# Nanobody mutations against phosphoribosyl-ATP pyrophosphatase

The target, phosphoribosyl-ATP pyrophosphatase: MNNTLERLATLLEERKNADPQHSYVAHLYQAGQDKILKKLGEEAIETILAAKSRESDAIIYETADLWFHSLVMLAESGLRPEQVLSELERRFGLSGLEEKANRG

The starting nanobody, numbered sequentially along its chain: EVQLVESGGGLVQPGRSLTLSCAASGFISSFYQVGWYRQAPGKQRELVAAIKRRRTEYADSVKGRFTISRDNAKNSIYLQMNSLRPEDTALYYCAAIRSPISADFYWGQGTQVTVSS

A model of the two together, with the target as the first chain:
């Protein structure tokens, strides 16, 4: 099954071995964690500004850019988006179990 | 394929201004990022200025002095460099990133800027 986050994570892992002069992501890895974190923070601010503008295409675009750089941060730390999705699913499971217990 | 050709470099005195131009062979309005990088002798290539969708980004060392712009109709990217300093001396490259997922930089051949009294 094709999953965009899974495909991106695989690509970002492969780019660890790519030439930094020809790959944007490899360039970020070479620059190091502080550069990746700075870029992530900048994209978060741009996403906020897009939301304030209320332009749907800008909101989607900047949110995608924020997600992309979040995936770069995860990859640099040896993590994959599936681990984040598992945490989000855990939170759904807890809420669902609590609701069932309350129905009685 | 994207081809990028820089022009406008030269020798200038400190404090003066210079405008770099970059002609592109693709539709630059659809690119993820277009911009200018520079490489001084013995140093790594560094970002100078970039345009993404609706924002610009500048290296701290050039903020307030350099301005990047683009003309989508002429498929061209410009760098206005004011108040030039000797530390701005470098080979300046026009650069484009078509998509962050492909992650390929497209580079021009570079144009030399030398700031010397």
């Amino acid at each position: 099954m094709n999953n965009t986050l899974e495909r991106l994570a695989t690509l970002l892992e492969e780019r660890k071995n790519a030439d930094p002069q020809h790959s944007y992501v490899a360039h970020l890895y070479q620059a190091g964690q502080d550069k990746i974190l700075k870029k992530l923070g900048e994209e978060a601010i741009e996403t906020i500004l897009a939301a304030k503008s209320r332009e749907s295409d800008a909101i989607i675009y900047e949110t995608a850019d924020l997600w992309f750089h979040s995936l770069v941060m995860l990859a640099e730390s040896g993590l994959r988006p599936e681990q984040v999705l598992s945490e989000l699913e855990r939170r759904f499971g807890l809420s669902g179990l609590e609701e069932k217990a309350n129905r009685g | 394929e994207v081809q990028l050709v820089e022009s406008g470099g030269g020798l200038v005195q400190p404090g003066r201004s210079l405008t770099l131009s970059c002609a592109a062979s693709g539709f630059i309005s659809s690119f993820y990022q277009v911009g200018w990088y520079r490489q001084a002798p013995g140093k790594q290539r560094e970002l100078v200025a970039a345009i993404k969708r609706r924002r610009t980004e500048y290296a701290d060392s050039v903020k307030g002095r350099f301005t990047i712009s683009r003309d989508n109709a002429k498929n061209s990217i410009y760098l206005q460099m004011n108040s030039l300093r000797p530390e701005d001396t470098a080979l300046y490259y026009c650069a484009a990133i078509r998509s962050p997922i492909s992650a390929d930089f497209y580079w021009g051949q570079g144009t030399q800027v030398t700031v010397s009294s």

All structures and binding outcomes here are computed, not measured.

## The CDR3 tip and CDR2

What do P to W at position 100 and S to Y at position 102 do to the nanobody's affinity? They reduce predicted affinity. W100 lies against target F68 as proline does, and Y102 gains a backbone hydrogen bond to target R15. Binder R55 loses its salt bridge to target E43, so the bulkier loop may shift the fit.

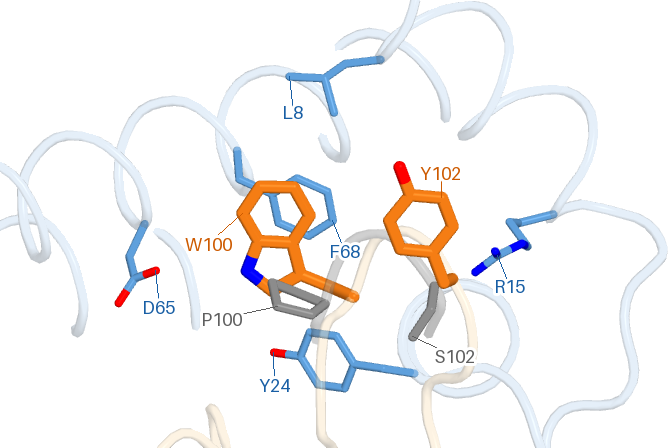
P to W at position 100 and S to Y at position 102, with old side chains gray, new ones orange, and target residues including R15 and F68 blue. The close-ups each come from a single predicted structure, whose polar contacts are dashed; the text follows the consensus of the predictions, so the two can differ.

With K to D at position 52 and R to Y at position 53, is binding tighter or looser? Neither, by prediction. D52 trades salt bridges to target E43 and D65 for like-charge neighbours. Y53 gives up a bridge to target D57 but touches A58 as well as Y61. The effects may offset each other.

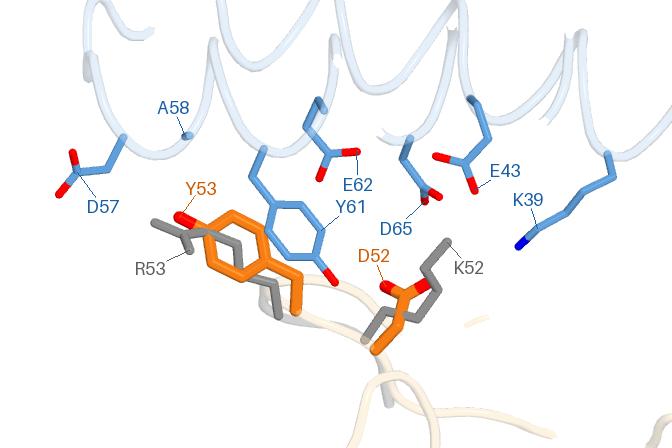
K to D at position 52 and R to Y at position 53, near target E43, Y61 and D65.

Do R to Y at position 53 and I to M at position 101 make a better binder? Yes, predicted binding improves, and this design becomes the parent sequence, the basis for further mutations. Y53 replaces the bridge to target D57 with packing and a backbone hydrogen bond at A58. M101 keeps isoleucine's contacts with target L8, R15 and F68, but not L11. Neither mutation earns sole credit.

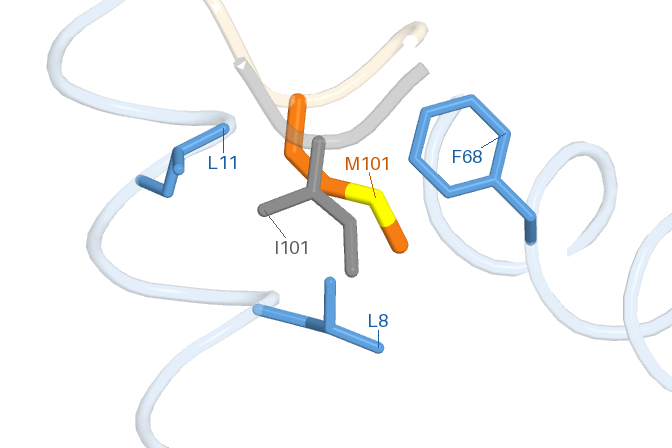
I to M at position 101, beside target L8, L11 and F68.

## CDR1 and the target's H22 loop

What are Y to T at position 32 and R to K at position 54 likely to do? They greatly diminish predicted binding. In the parent sequence, Y32 touches target Y24 and hydrogen-bonds to D65, while R54 pairs with target E55. The variant cannot be placed reliably, though threonine is plausibly too short to replace tyrosine.

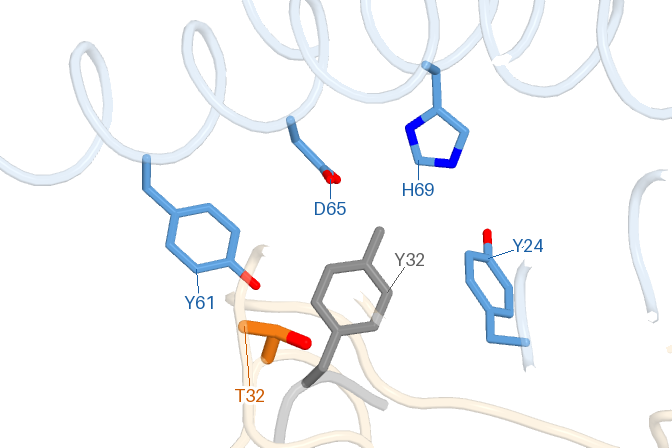
Y to T at position 32, near target Y24 and D65.

How do Y to F at position 53 and F to L at position 105 affect affinity? They leave predicted affinity about the same and are not kept. F53 still touches target A58 and Y61 but lacks the hydrogen-bonding hydroxyl. L105 exchanges contact with target Y24 and H27 for S23 and a backbone bond to H22.

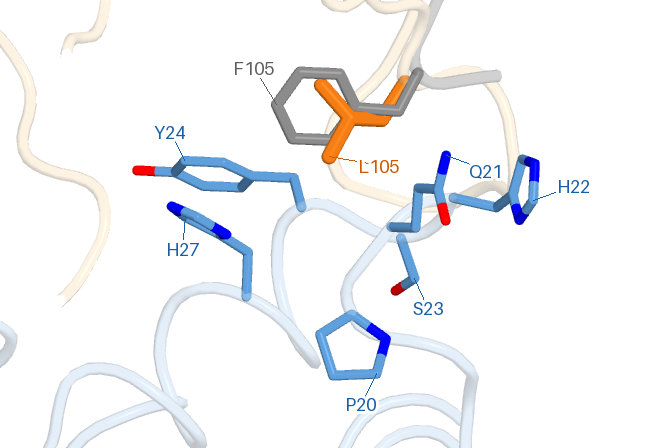
F to L at position 105, beside target H22, Y24 and H27.

Do A to T at position 103 and F to T at position 105 tighten or loosen binding? They tighten it in the model, and both enter the parent sequence. T103 rests against target R15, which alanine only grazes. T105 gives up the ring's contacts with target Y24 and H27 but bonds to the H22 backbone through both backbone and side chain. Small polar residues appear to suit this loop.

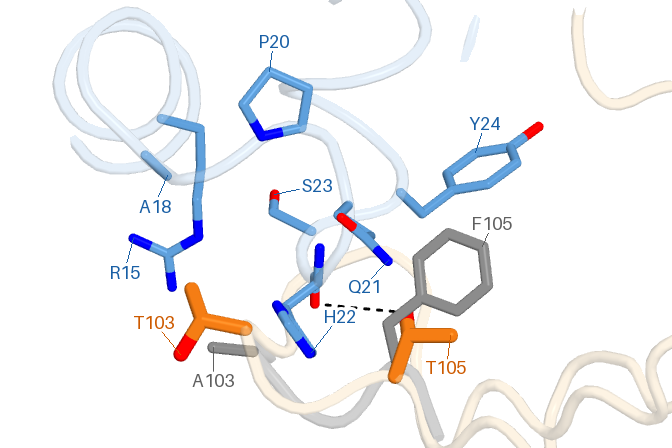
A to T at position 103 and F to T at position 105, near target R15 and H22.

## The acidic helices

Is the design with R to N at position 54 and R to Y at position 55 a better binder? No, it is predicted to be poorer. N54 loses the salt bridge to target E55. Y55 hydrogen-bonds to target E43 and E62, where arginine forms salt bridges to both and to E46. Removing two positive charges may be costly on this acidic surface.

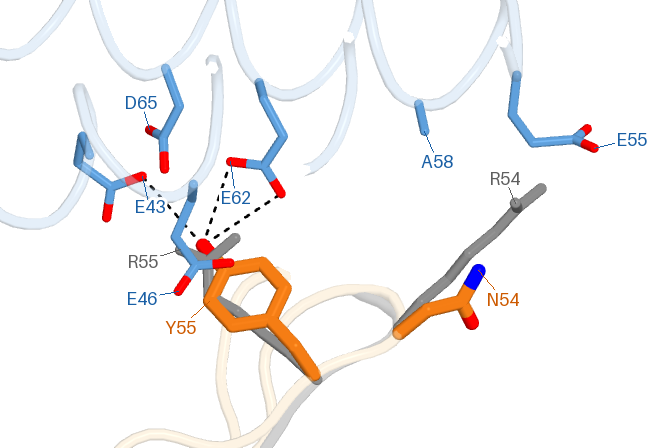
R to N at position 54 and R to Y at position 55, near target E46, E55 and E62.

What should we expect from Y to L at position 32 and T to S at position 105? Much weaker predicted binding, with no dependable placement. Serine retains a hydroxyl like the one T105 offers target H22, whereas leucine cannot reproduce the bond from Y32 to target D65. Position 32 is the likelier cause.

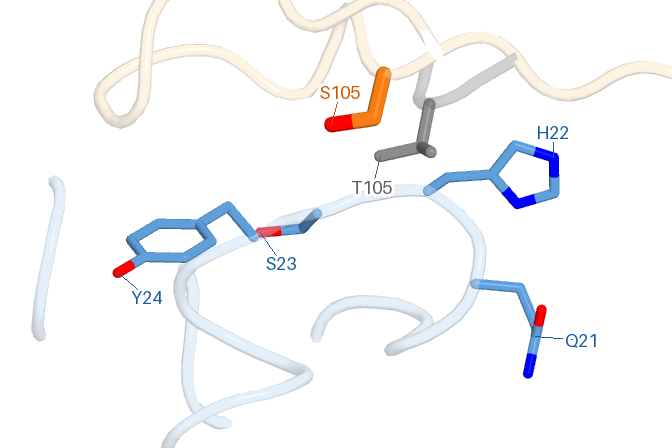
T to S at position 105, beside target H22 and S23.

What happens to affinity with Y to R at position 32 and E to D at position 57? Computed affinity falls sharply, and the binding geometry is uncertain. Arginine might seem a match for target D65, but it removes the ring beside target Y24. Aspartate also shortens the side chain that pairs with target K39.

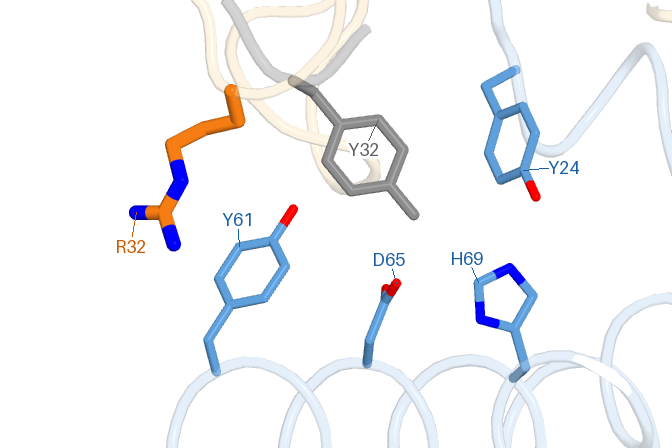
Y to R at position 32, near target Y24 and D65.

Is binding tighter or looser with Y to K at position 32 and K to N at position 52? Far looser, by prediction. The mutations remove both the tyrosine bonded to target D65 and the lysine paired with target E43 and D65. No trustworthy complex shows what replaces those contacts.

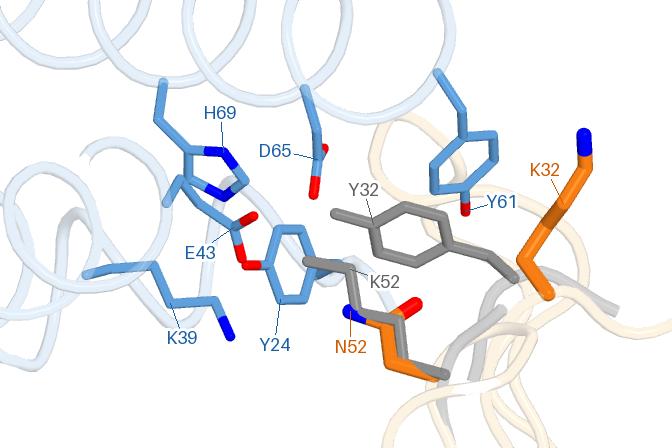
Y to K at position 32 and K to N at position 52, overlaid on the parent's pose near target E43 and D65.

Do K to F at position 52 and D to N at position 104 improve the binder? No, the predictions are on par, so the parent sequence stays. F52 loses the bridges to target E43 and D65 and only brushes K39, while N104 keeps the backbone bond to target H22. New contacts, binder R54 with target A58 and binder M101 with target R15, may compensate.

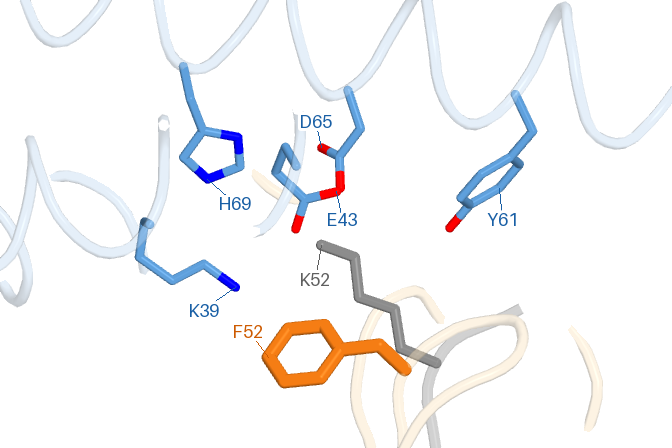
K to F at position 52, near target K39, E43 and D65.

## Around R15 and the hydrophobic patch

What is the likely effect of T to P at position 103 and T to F at position 105? A large drop in predicted binding. P103 scarcely reaches target R15. F105 spreads across target H22, S23, Y24 and H27 but loses threonine's hydrogen bonds, suggesting that broader contact is a poor substitute.

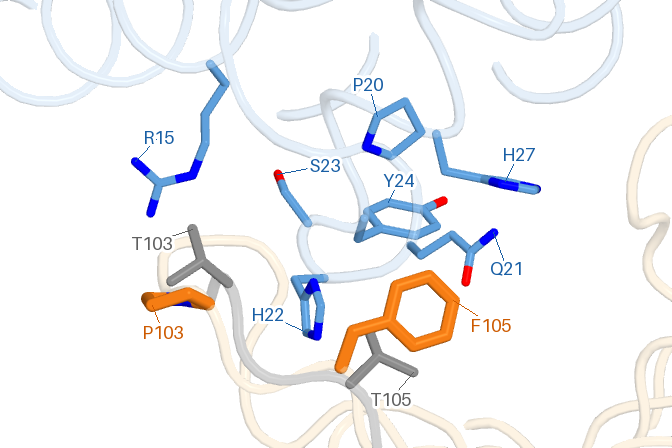
T to P at position 103 and T to F at position 105, near target R15 and H22.

What do R to N at position 55 and M to R at position 101 do to affinity? They greatly reduce predicted affinity, leaving no reliable arrangement. In the parent sequence, R55 pairs with target glutamates, and M101 sits among target L8, L11, L12 and F68. A charge is probably unwelcome in that oily patch.

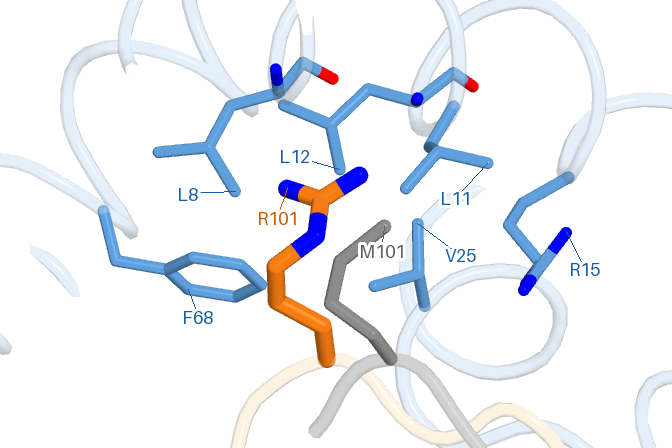
M to R at position 101, overlaid on the parent's pose near target L8, L11 and F68.

Do Y to N at position 32 and T to N at position 103 strengthen or weaken binding? They weaken modelled binding severely. Gone are the ring against target Y24 and D65 and the threonine against target R15. The new contacts are too uncertain to interpret.

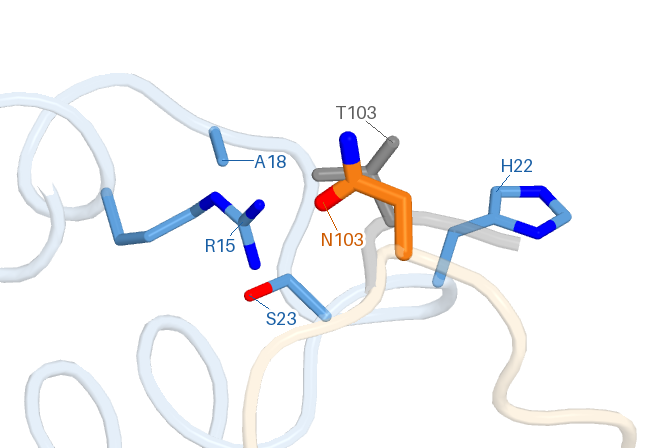
T to N at position 103, beside target R15 and H22.

Is the version with P to W at position 100 and M to Q at position 101 better? No, it is predicted to be far poorer. W100 keeps target F68 and trades Y24 for L8. Polar Q101 retains the backbone bond to target R15 but loses all of methionine's hydrophobic contacts. Binder T103 and T105 also lose contacts, and a new bridge from binder D104 to target R15 apparently cannot compensate.

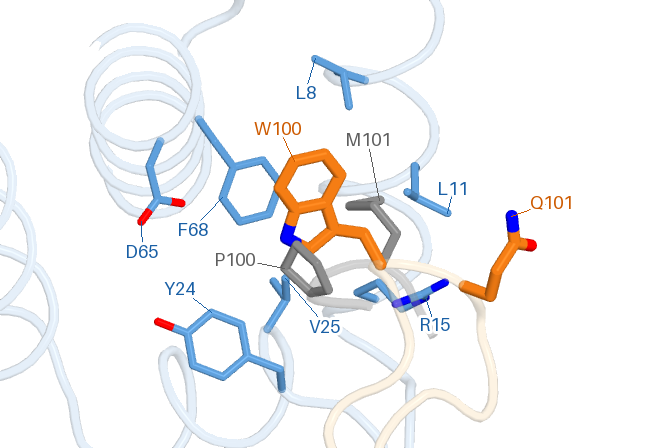
P to W at position 100 and M to Q at position 101, near target L8, R15 and F68.

What are R to N at position 55 and M to L at position 101 likely to do? They enhance predicted binding, and both join the parent sequence. N55 replaces salt bridges with hydrogen bonds to target E46 and E62. L101 keeps target L11, F68 and the backbone bond to R15, though not L8 or L12. The earlier N55 design differs only in having R101, so leucine is clearly favored over arginine there.

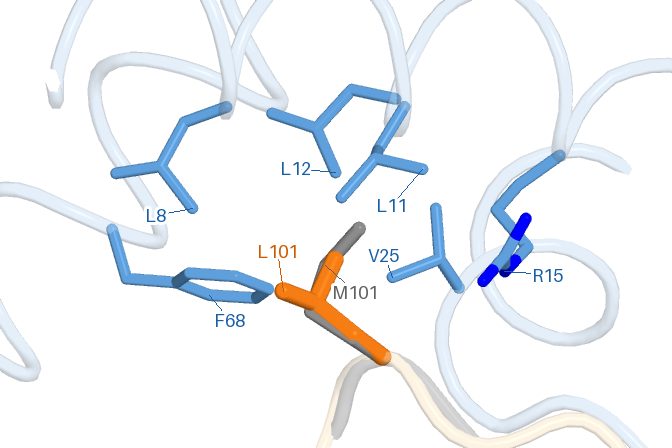
M to L at position 101, beside target L11, R15 and F68.

## The Y61 surface and the H22 loop

How does affinity respond to Y to R at position 53 and T to H at position 103? It drops steeply in the prediction. R53 keeps target Y61 but loses A58 and E62, and H103 leaves target R15 for A18 and H22. Binder N55 also loses its bond to target E62.

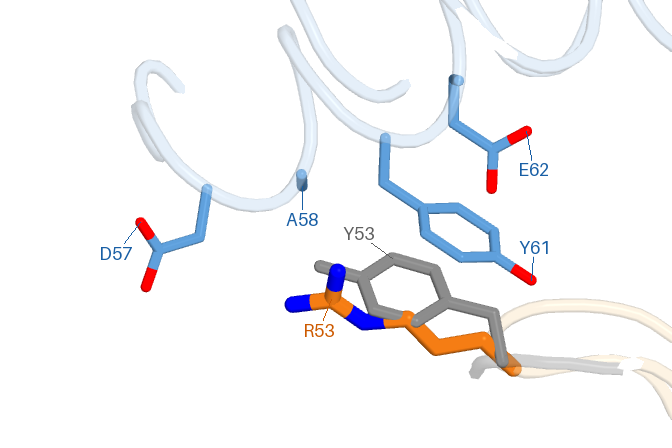
Y to R at position 53, near target A58, Y61 and E62.

With T to A at position 103 and T to F at position 105, is binding tighter or looser? It is computed to be much looser. A103 touches target H22 instead of R15. F105 keeps the backbone pairing with target H22 and adds Y24 and H27, but lacks threonine's hydroxyl bond, which may matter more.

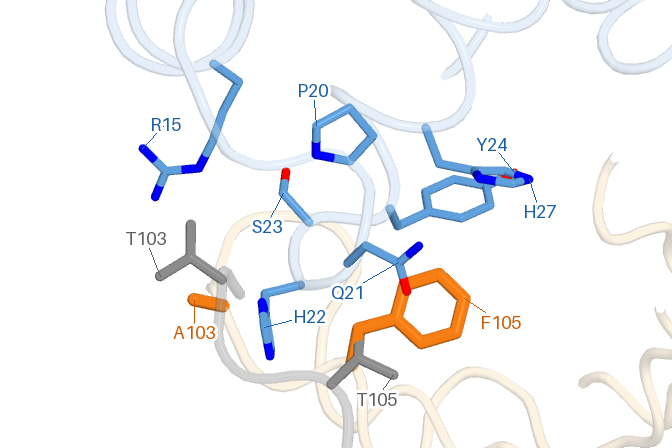
T to A at position 103 and T to F at position 105, near target R15, H22 and H27.

Do Y to R at position 53 and T to A at position 103 give a better binder? No, the prediction is far worse. R53 again retains only target Y61, binder N55 loses its bond to target E62, and A103 merely skims target R15, H22 and S23. Either mutation could be responsible.

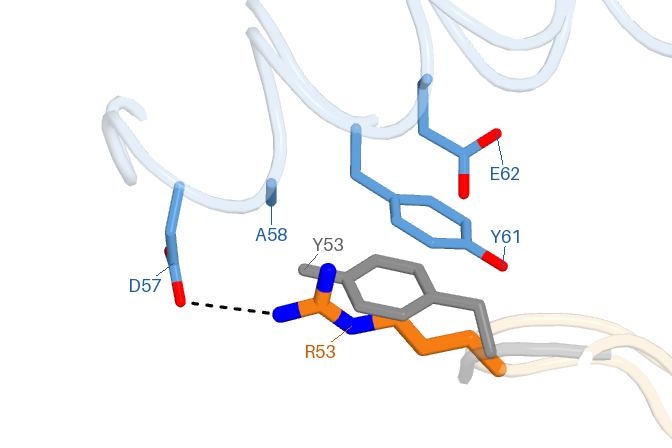
Y to R at position 53, beside target D57, A58 and Y61.

## What this target wants

The best design carries Y53, N55, L101, T103 and T105. Its modelled interface is confident, and it is predicted to bind far better than the start.

Its sequence: EVQLVESGGGLVQPGRSLTLSCAASGFISSFYQVGWYRQAPGKQRELVAAIKYRNTEYADSVKGRFTISRDNAKNSIYLQMNSLRPEDTALYYCAAIRSPLSTDTYWGQGTQVTVSS

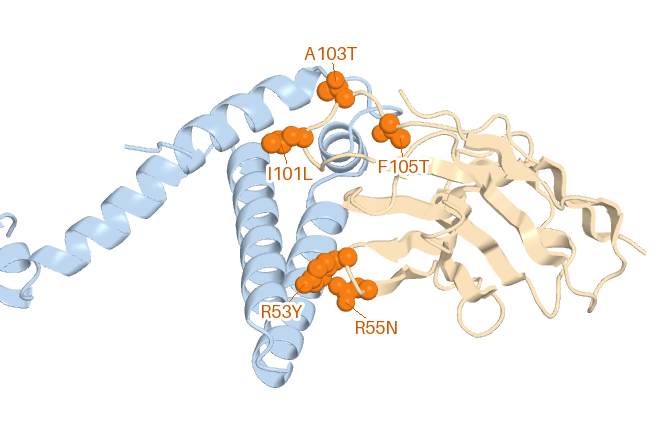
The final complex, with the target pale blue, the binder pale orange, and side chains that differ from the start as orange spheres.

The predictions favor tyrosine at binder position 32, against target Y24 and D65. Every design replacing it fares far worse, although each carries a second mutation. At position 101 they favor a hydrophobic side chain, such as leucine, against target L11 and F68. Position 53 suits an aromatic ring beside target A58 and Y61, and threonines at 103 and 105 together suit target R15 and the H22 backbone.

Positive charge in CDR2 appears partly dispensable: designs without K52 hold level, and the best design pairs neutral N55 with R54, which still bridges to target E55.

The predictions argue against charged or polar residues at 101, replacing both threonines, and removing the arginines at 54 and 55 together. Tryptophan at 100 also appears only in poorer designs, though it is never tested alone.